User: An exposed loop tyrosine marks this site on my target, an MGMT family protein from Bacillota. The site also takes in a helix and a proline-rich stretch near the N-terminus.

The target is: MEPKNPSEPSFAQRVEEALLQVPPGRVVTYGGLALLAGRPRAARAVGMLMARNPYGELLPCHRVVSASGELSSRSFRQEQARRLRAEGVEVVDFHVDLSRYGWDGRSRS

The starting nanobody is: QVQLVETGGGLVQPGGSLRLSCTASGFTFSLYSMTWYRQAPGKQRELVAVISRGGNNQNYTDSVRGRFTISRDNTKNMVYLQMNSLKPEDTAVYYCNVLSSDSWGQGTQVTVSS

Here is the predicted structure of the unmutated complex.
């Protein structure tokens, strides 16, 4: 059971915090978010959290892609591509080059 | 136990400004992203702004973007909402909260009326 108000954030809260930090023009994978949230093998759990996202546009879920760089479900991927392109991300055939646009959790200074 | 105390609400004319404050206690504030929600009469509570635990990342719903600014002070365990260019549609009880939490304070009433 994930604690609601503990001394430490829950896994869901850590995923959401990591997602909020992904900068415009960068993407992260489901597995990358799981790693940043401290459960590196929990990519499927991250996917379930993203599918149930109650925060809509306030969390940048459009910046989350598969391990191959493929965009989300067919019903969202056109909107996702538009949002990514508006941030300067090149999207080709609903695919993003992770070597160019992948974010590893580090801030640039 | 988590306590959240919202202050700074009031009656203001359209186009006016208010600054809301939220004092947080009972948890390690600096480890959590914080939110502001609002609830208008007869409507469901809606999220309006979020800020990352370090304060460096913020986001807003479209209806308030460009008018509201969320900020935080981790040394004082406080989160703020600066509300500018207020409209009658912003009339609501405003609540702060921890992201992905259901622990609520009493809220603070904001009324925008001529």
């Amino acid at each position: 059971m994930e604690p609601k108000n503990p001394s430490e954030p829950s896994f869901a809260q850590r995923v959401e915090e990591a997602l909020l930090q992904v900068p415009p023009g960068r993407v992260v994978t489901y597995g990358g978010l799981a790693l940043l949230a401290g459960r590196p093998r929990a990519a499927r759990a991250v996917g379930m959290l993203m599918a149930r996202n109650p925060y809509g546009e306030l969390l940048p879920c459009h910046r989350v892609v598969s391990a191959s760089g493929e965009l989300s479900s067919r019903s969202f991927r056109q909107e996702q591509a538009r949002r990514l392109r508006a941030e300067g991300v090149e999207v080709v055939d609903f695919h993003v080059d992770l070597s160019r646009y992948g974010w590893d959790g580090r801030s640039r200074s | 136990q988590v306590q959240l105390v919202e202050t700074g609400g009031g009656l203001v004319q359209p186009g006016g400004s208010l600054r809301l404050s939220c004092t947080a206690s009972g948890f390690t504030f600096s480890l959590y992203s914080m939110t502001w929600y609002r609830q208008a009469p007869g409507k469901q509570r809606e999220l309006v702004a979020v800020i990352s635990r370090g304060g460096n990342n913020q986001n807003y719903t479209d209806s308030v973007r460009g008018r509201f600014t969320i900020s935080r002070d981790n040394t004082k365990n406080m989160v703020y909402l600066q509300m500018n260019s207020l409209k009658p549609e912003d009339t609501a009880v405003y609540y702060c909260n921890v992201l992905s939490s259901d622990s609520w304070g009493q809220g603070t009433q904001v009324t925008v009326s001529s």

How should I read the results of mutating the nanobody?

Advisor: All structures and effects on binding here are computed, not measured. Each round is compared with the current lead, initially your starting nanobody. Numbering runs sequentially along each chain, without an antibody scheme.

User: What does Tyr32Asn do in CDR1?

Advisor: It is predicted to weaken binding greatly. Tyr32 hydrogen-bonds to the backbone of target Pro6 and Glu8 and rests against Glu8, Pro9 and Gln13. Asparagine probably cannot span that surface, though the mutant has no reliable modelled placement to inspect.

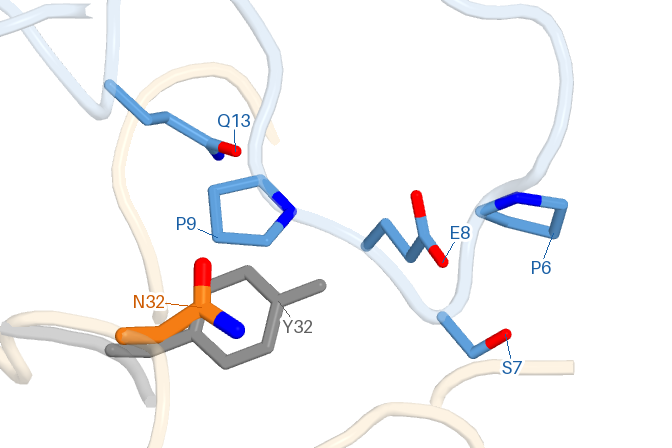
Tyr32Asn near target Pro6, Glu8, Pro9 and Gln13, with the old side chain gray, the new one orange and target residues blue. In every panel, a dashed line is a polar contact in that particular model; the text goes by what most predictions agree on, which may be fewer bonds.

User: And Asn57Val in CDR2?

Advisor: This is predicted to strengthen binding, and it becomes the current lead. Valine keeps asparagine's contacts with target Leu20 and Gln21 and reaches Arg108, while binder Asn56 gains a hydrogen bond to Gln21. A compact nonpolar group may suit the leucine's surroundings better.

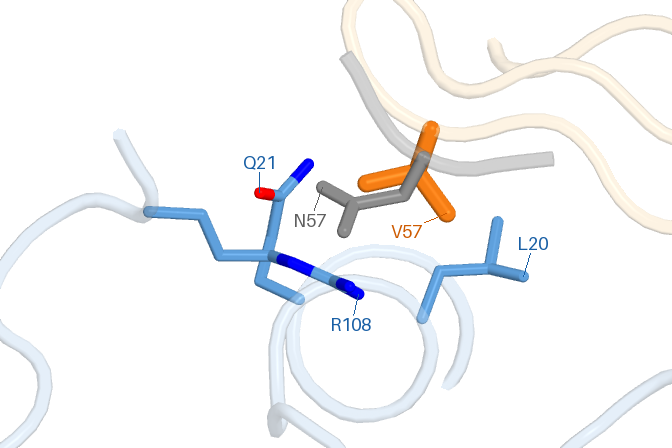
Asn57Val with target Leu20, Gln21 and Arg108.

User: What about Ser100Gly in CDR3?

Advisor: Predicted binding strengthens, so the current lead now carries Asn57Val+Ser100Gly. Serine's side-chain hydrogen bonds to target Glu16 and Tyr55, the loop tyrosine, disappear, while the backbone bond to Tyr55 stays. Lost bonds don't explain a gain; perhaps glycine lets the loop settle more comfortably.

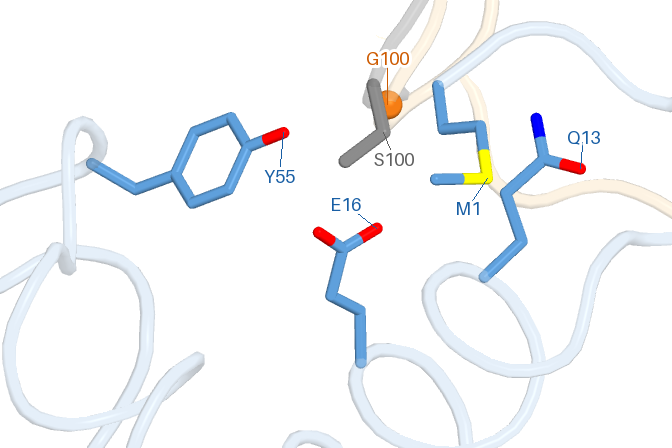
Ser100Gly with target Gln13, Glu16 and Tyr55.

User: How does Val57Trp fare?

Advisor: It is expected to weaken binding sharply. In the current lead, valine leans on target Arg108; tryptophan only grazes Leu20, and binder Asn56 loses its bond to Gln21. Binder Thr28 gains a backbone bond to target Pro6, suggesting that the bulky ring shifts the nanobody.

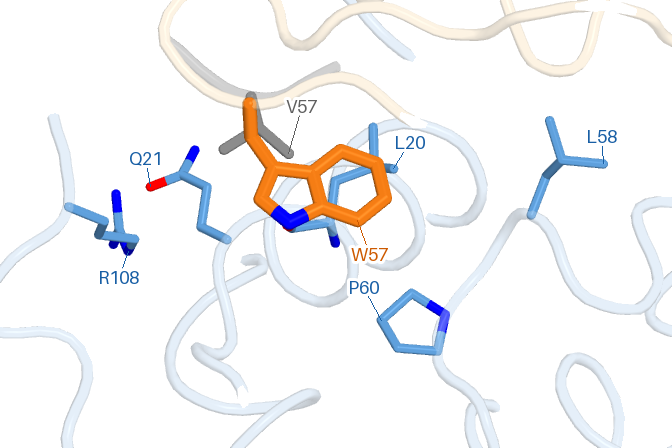
Val57Trp with target Leu20, Gln21, Leu58 and Arg108.

User: And Phe27Ile in CDR1?

Advisor: Predicted binding hardly changes, so the current lead stands. Phenylalanine lies against target Pro6 and isoleucine only brushes it, so this contact seems to contribute little.

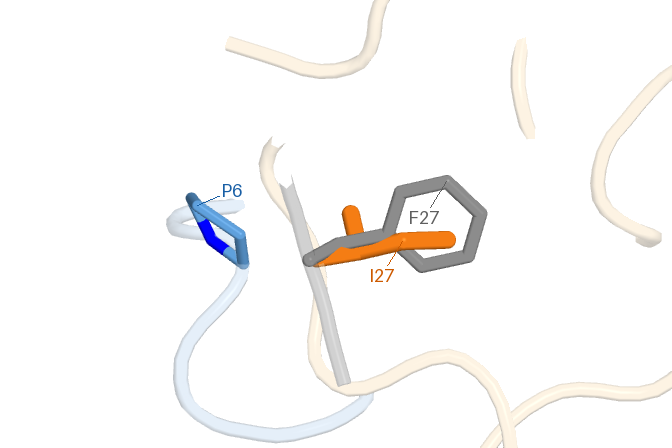
Phe27Ile with target Pro6.

User: What happens with Ser33Ala, also in CDR1?

Advisor: The mutation is predicted to strengthen binding and joins the current lead. Serine's hydrogen bond to target Glu17 gives way to light contact with Glu17 and Leu20. Burying a hydroxyl means stripping off its water, and that bond may not have repaid the cost.

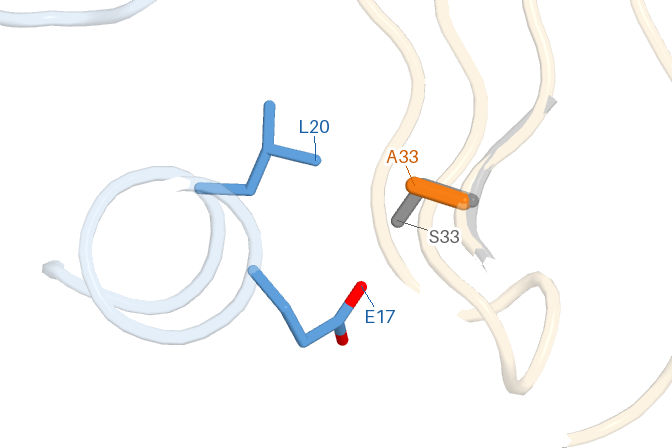
Ser33Ala with target Glu17 and Leu20.

User: What about Leu99Gly in CDR3?

Advisor: A large weakening of binding is predicted. The backbone hydrogen bond to target Gln13 survives, but leucine's packing against Glu16 and Tyr55 is gone. Glycine probably leaves a gap between the target's helix and loop.

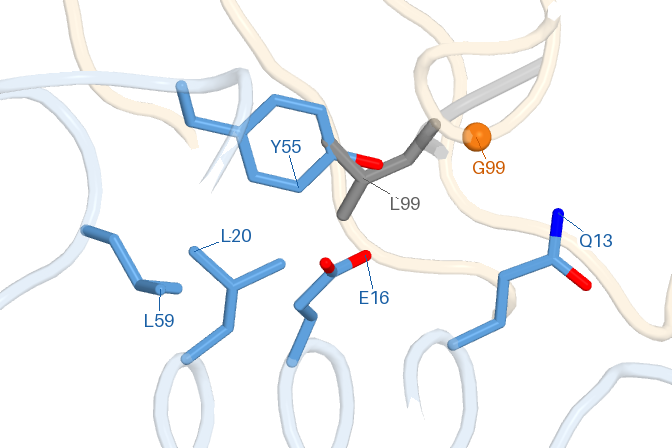
Leu99Gly with target Gln13, Glu16 and Tyr55.

User: And Arg53Pro in CDR2?

Advisor: That is predicted to weaken binding severely. Both residues touch target Glu17, but only arginine bonds to it through the backbone. Proline has no amide hydrogen to donate, which is a likely cause, and it also removes a positive charge near the glutamate.

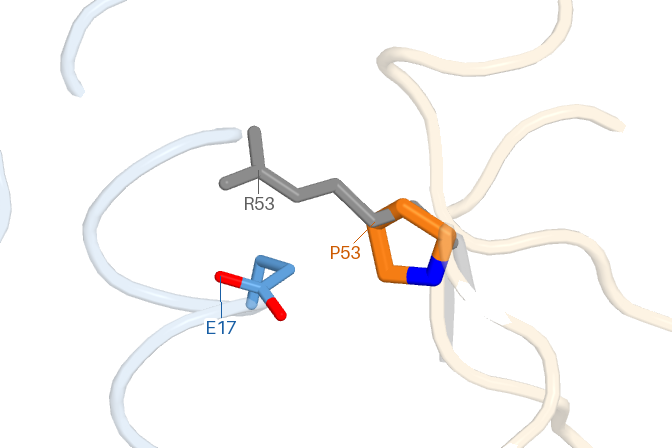
Arg53Pro with target Glu17.

User: Does Gly26Ser in CDR1 matter?

Advisor: Binding is predicted to stay about the same, and it isn't kept. Glycine just skims target Pro6, and serine finds no consistent partner at this edge of the interface.

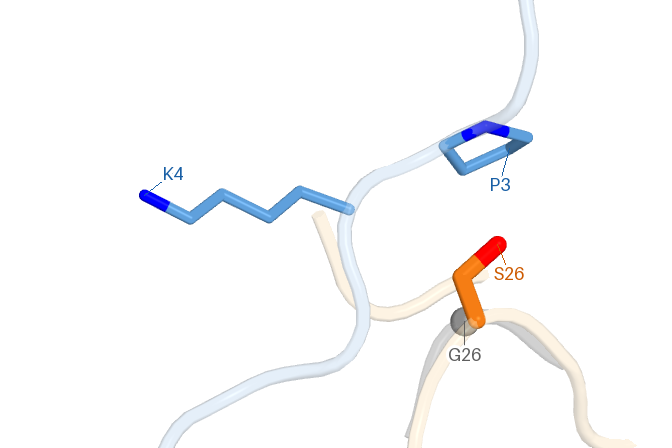
Gly26Ser with target Pro3 and Lys4.

User: How about Leu99Tyr?

Advisor: Modelled binding weakens substantially. Tyrosine keeps the contacts with target Gln13 and Glu16 but trades Tyr55 for Leu59. Binder Tyr32, Asn59 and Thr61 also lose contacts with target Glu8, Glu57 and Leu58, respectively, as though the ring pries the surfaces apart.

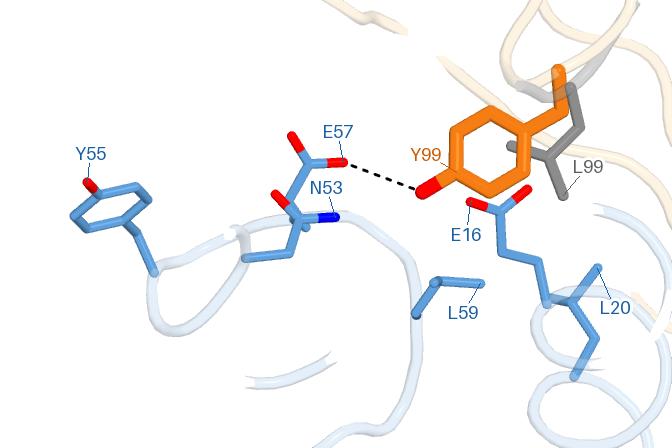
Leu99Tyr with target Glu16, Tyr55 and Leu59.

User: And Phe27Tyr?

Advisor: It leaves predicted binding essentially unchanged, so phenylalanine stays. Either ring sits against target Pro6, and the added hydroxyl gains no hydrogen bond to the target.

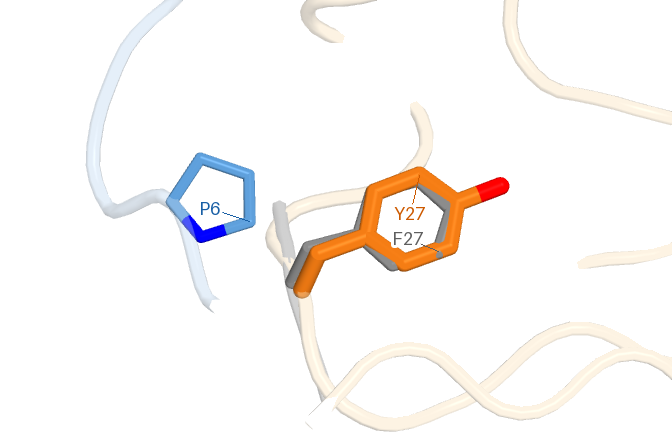
Phe27Tyr with target Pro6.

User: What does Leu31Ser do in CDR1?

Advisor: No real change in binding is expected, and the current lead keeps leucine. Serine still touches target Pro9, so a large hydrophobic side chain seems unnecessary here.

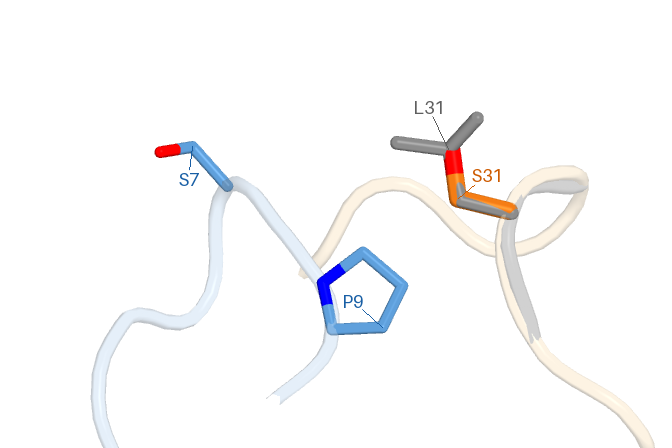
Leu31Ser with target Ser7 and Pro9.

User: What about Asn59Val in CDR2?

Advisor: Predicted binding holds roughly level, and the mutation is set aside. Valine keeps the contact with target Leu58 but loses asparagine's hydrogen bonds to the Glu57 and Leu58 backbone, and binder Thr61 slips off Leu58. Nonpolar packing may make up the difference.

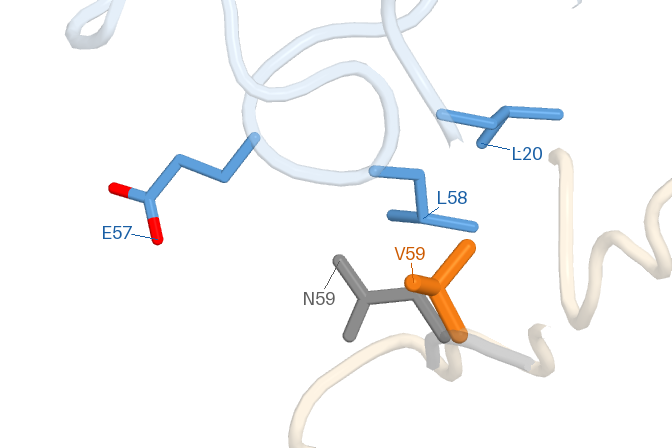
Asn59Val with target Leu20, Glu57 and Leu58.

User: And Leu99Ile?

Advisor: The two are predicted to bind about equally, so leucine remains. Isoleucine preserves the backbone bond to target Gln13 and the packing on Glu16 and Tyr55, though binder Tyr32 loses its packing against target Glu8. Alongside glycine and tyrosine, this suggests the space suits a medium aliphatic side chain.

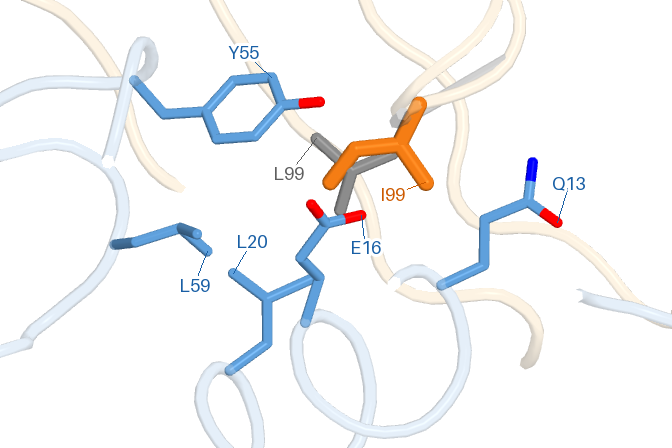
Leu99Ile with target Gln13, Glu16 and Tyr55.

User: How does Tyr32Val do?

Advisor: It is predicted to weaken binding. Of tyrosine's contacts, valine retains only target Pro9. Binder Phe27 leaves target Pro6, and binder Leu99 loses its bond to target Gln13; new bonds from binder Thr28 to the target's Ser7 backbone apparently don't compensate. Like asparagine, valine lacks tyrosine's reach and ring.

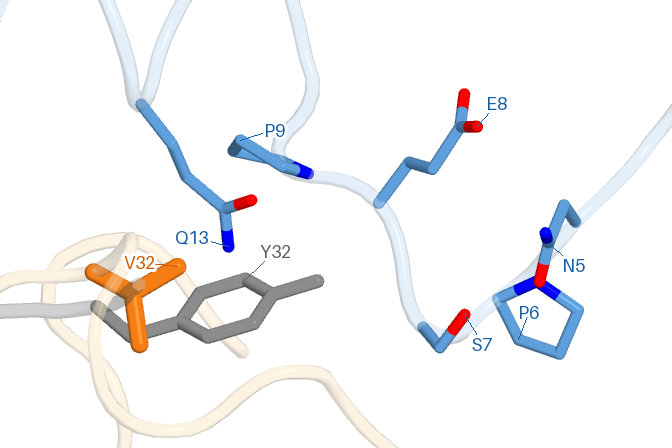
Tyr32Val with target Pro6, Ser7, Glu8, Pro9 and Gln13.

User: What about Val50Phe in CDR2?

Advisor: Predicted binding is much weaker. Phenylalanine meets target Leu20 and Leu58 as valine does, but binder Tyr32 and Asn59 lose their bonds to the backbone of target Pro6 and Glu57, respectively. The chemistry suits the leucines, so excess bulk is the likely problem.

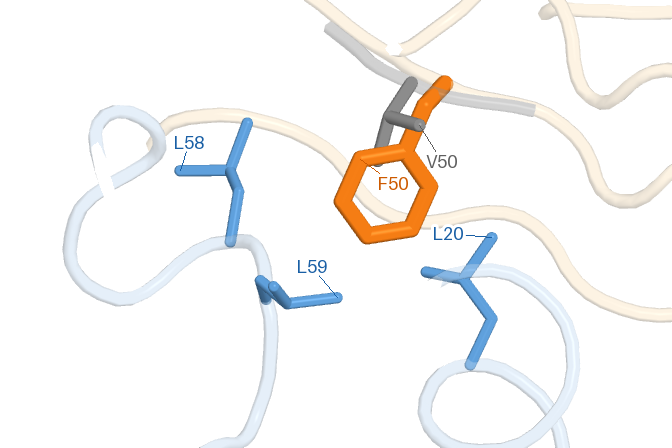
Val50Phe with target Leu20, Leu58 and Leu59.

User: And Ser52Tyr in CDR2?

Advisor: It is expected to weaken binding heavily. Serine sits in light contact with target Glu17, Leu20 and Gln21. There may be no room for a ring against that helix, but the mutant's placement is too uncertain to confirm this.

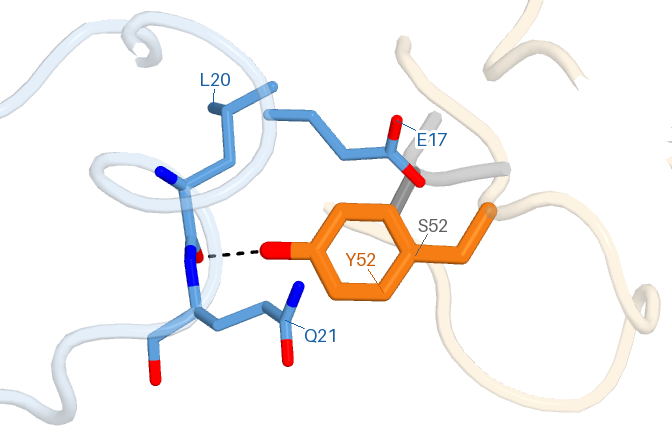
Ser52Tyr with target Glu17, Leu20 and Gln21.

User: Which design comes out best overall?

Advisor: Ser33Ala+Asn57Val+Ser100Gly, which has a confidently modelled interface and is predicted to bind far more strongly than the start.

Its sequence is: QVQLVETGGGLVQPGGSLRLSCTASGFTFSLYAMTWYRQAPGKQRELVAVISRGGNVQNYTDSVRGRFTISRDNTKNMVYLQMNSLKPEDTAVYYCNVLGSDSWGQGTQVTVSS

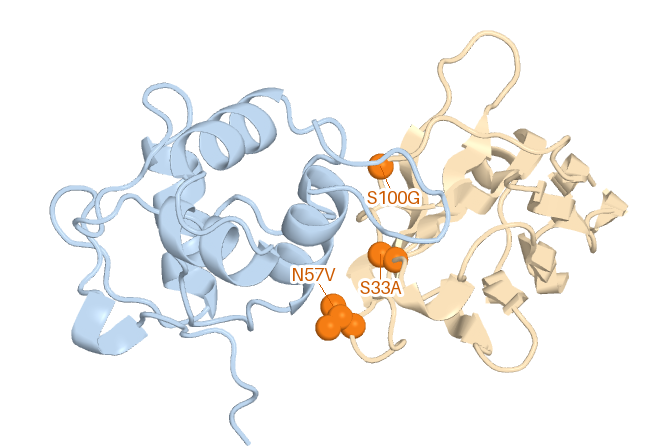
The whole final complex, with the target pale blue, the binder pale orange and side chains that differ from the start as orange spheres.

User: So what does this target want from a binder?

Advisor: The predictions favor tyrosine at binder position 32, lying along target Glu8, Pro9 and Gln13 and bonding to the loop's backbone. At binder 99 they favor leucine or isoleucine against target Glu16 and Tyr55. Binder Val50 fits against target Leu20 and Leu58, with framework Leu47 covering Tyr55 and Leu58. Binder Arg53 supplies a backbone hydrogen bond to target Glu17.

Around that core, they favor small side chains without polar groups: alanine at binder 33, valine at 57 and glycine at 100. Binder positions 26, 27, 31 and 59 tolerate the substitutions tried.

They disfavor aromatic bulk at binder 50, 52, 57 and 99, shrinking Tyr32 or Leu99, and proline at 53. On this surface, a close fit appears to matter more than extra side-chain hydrogen bonds.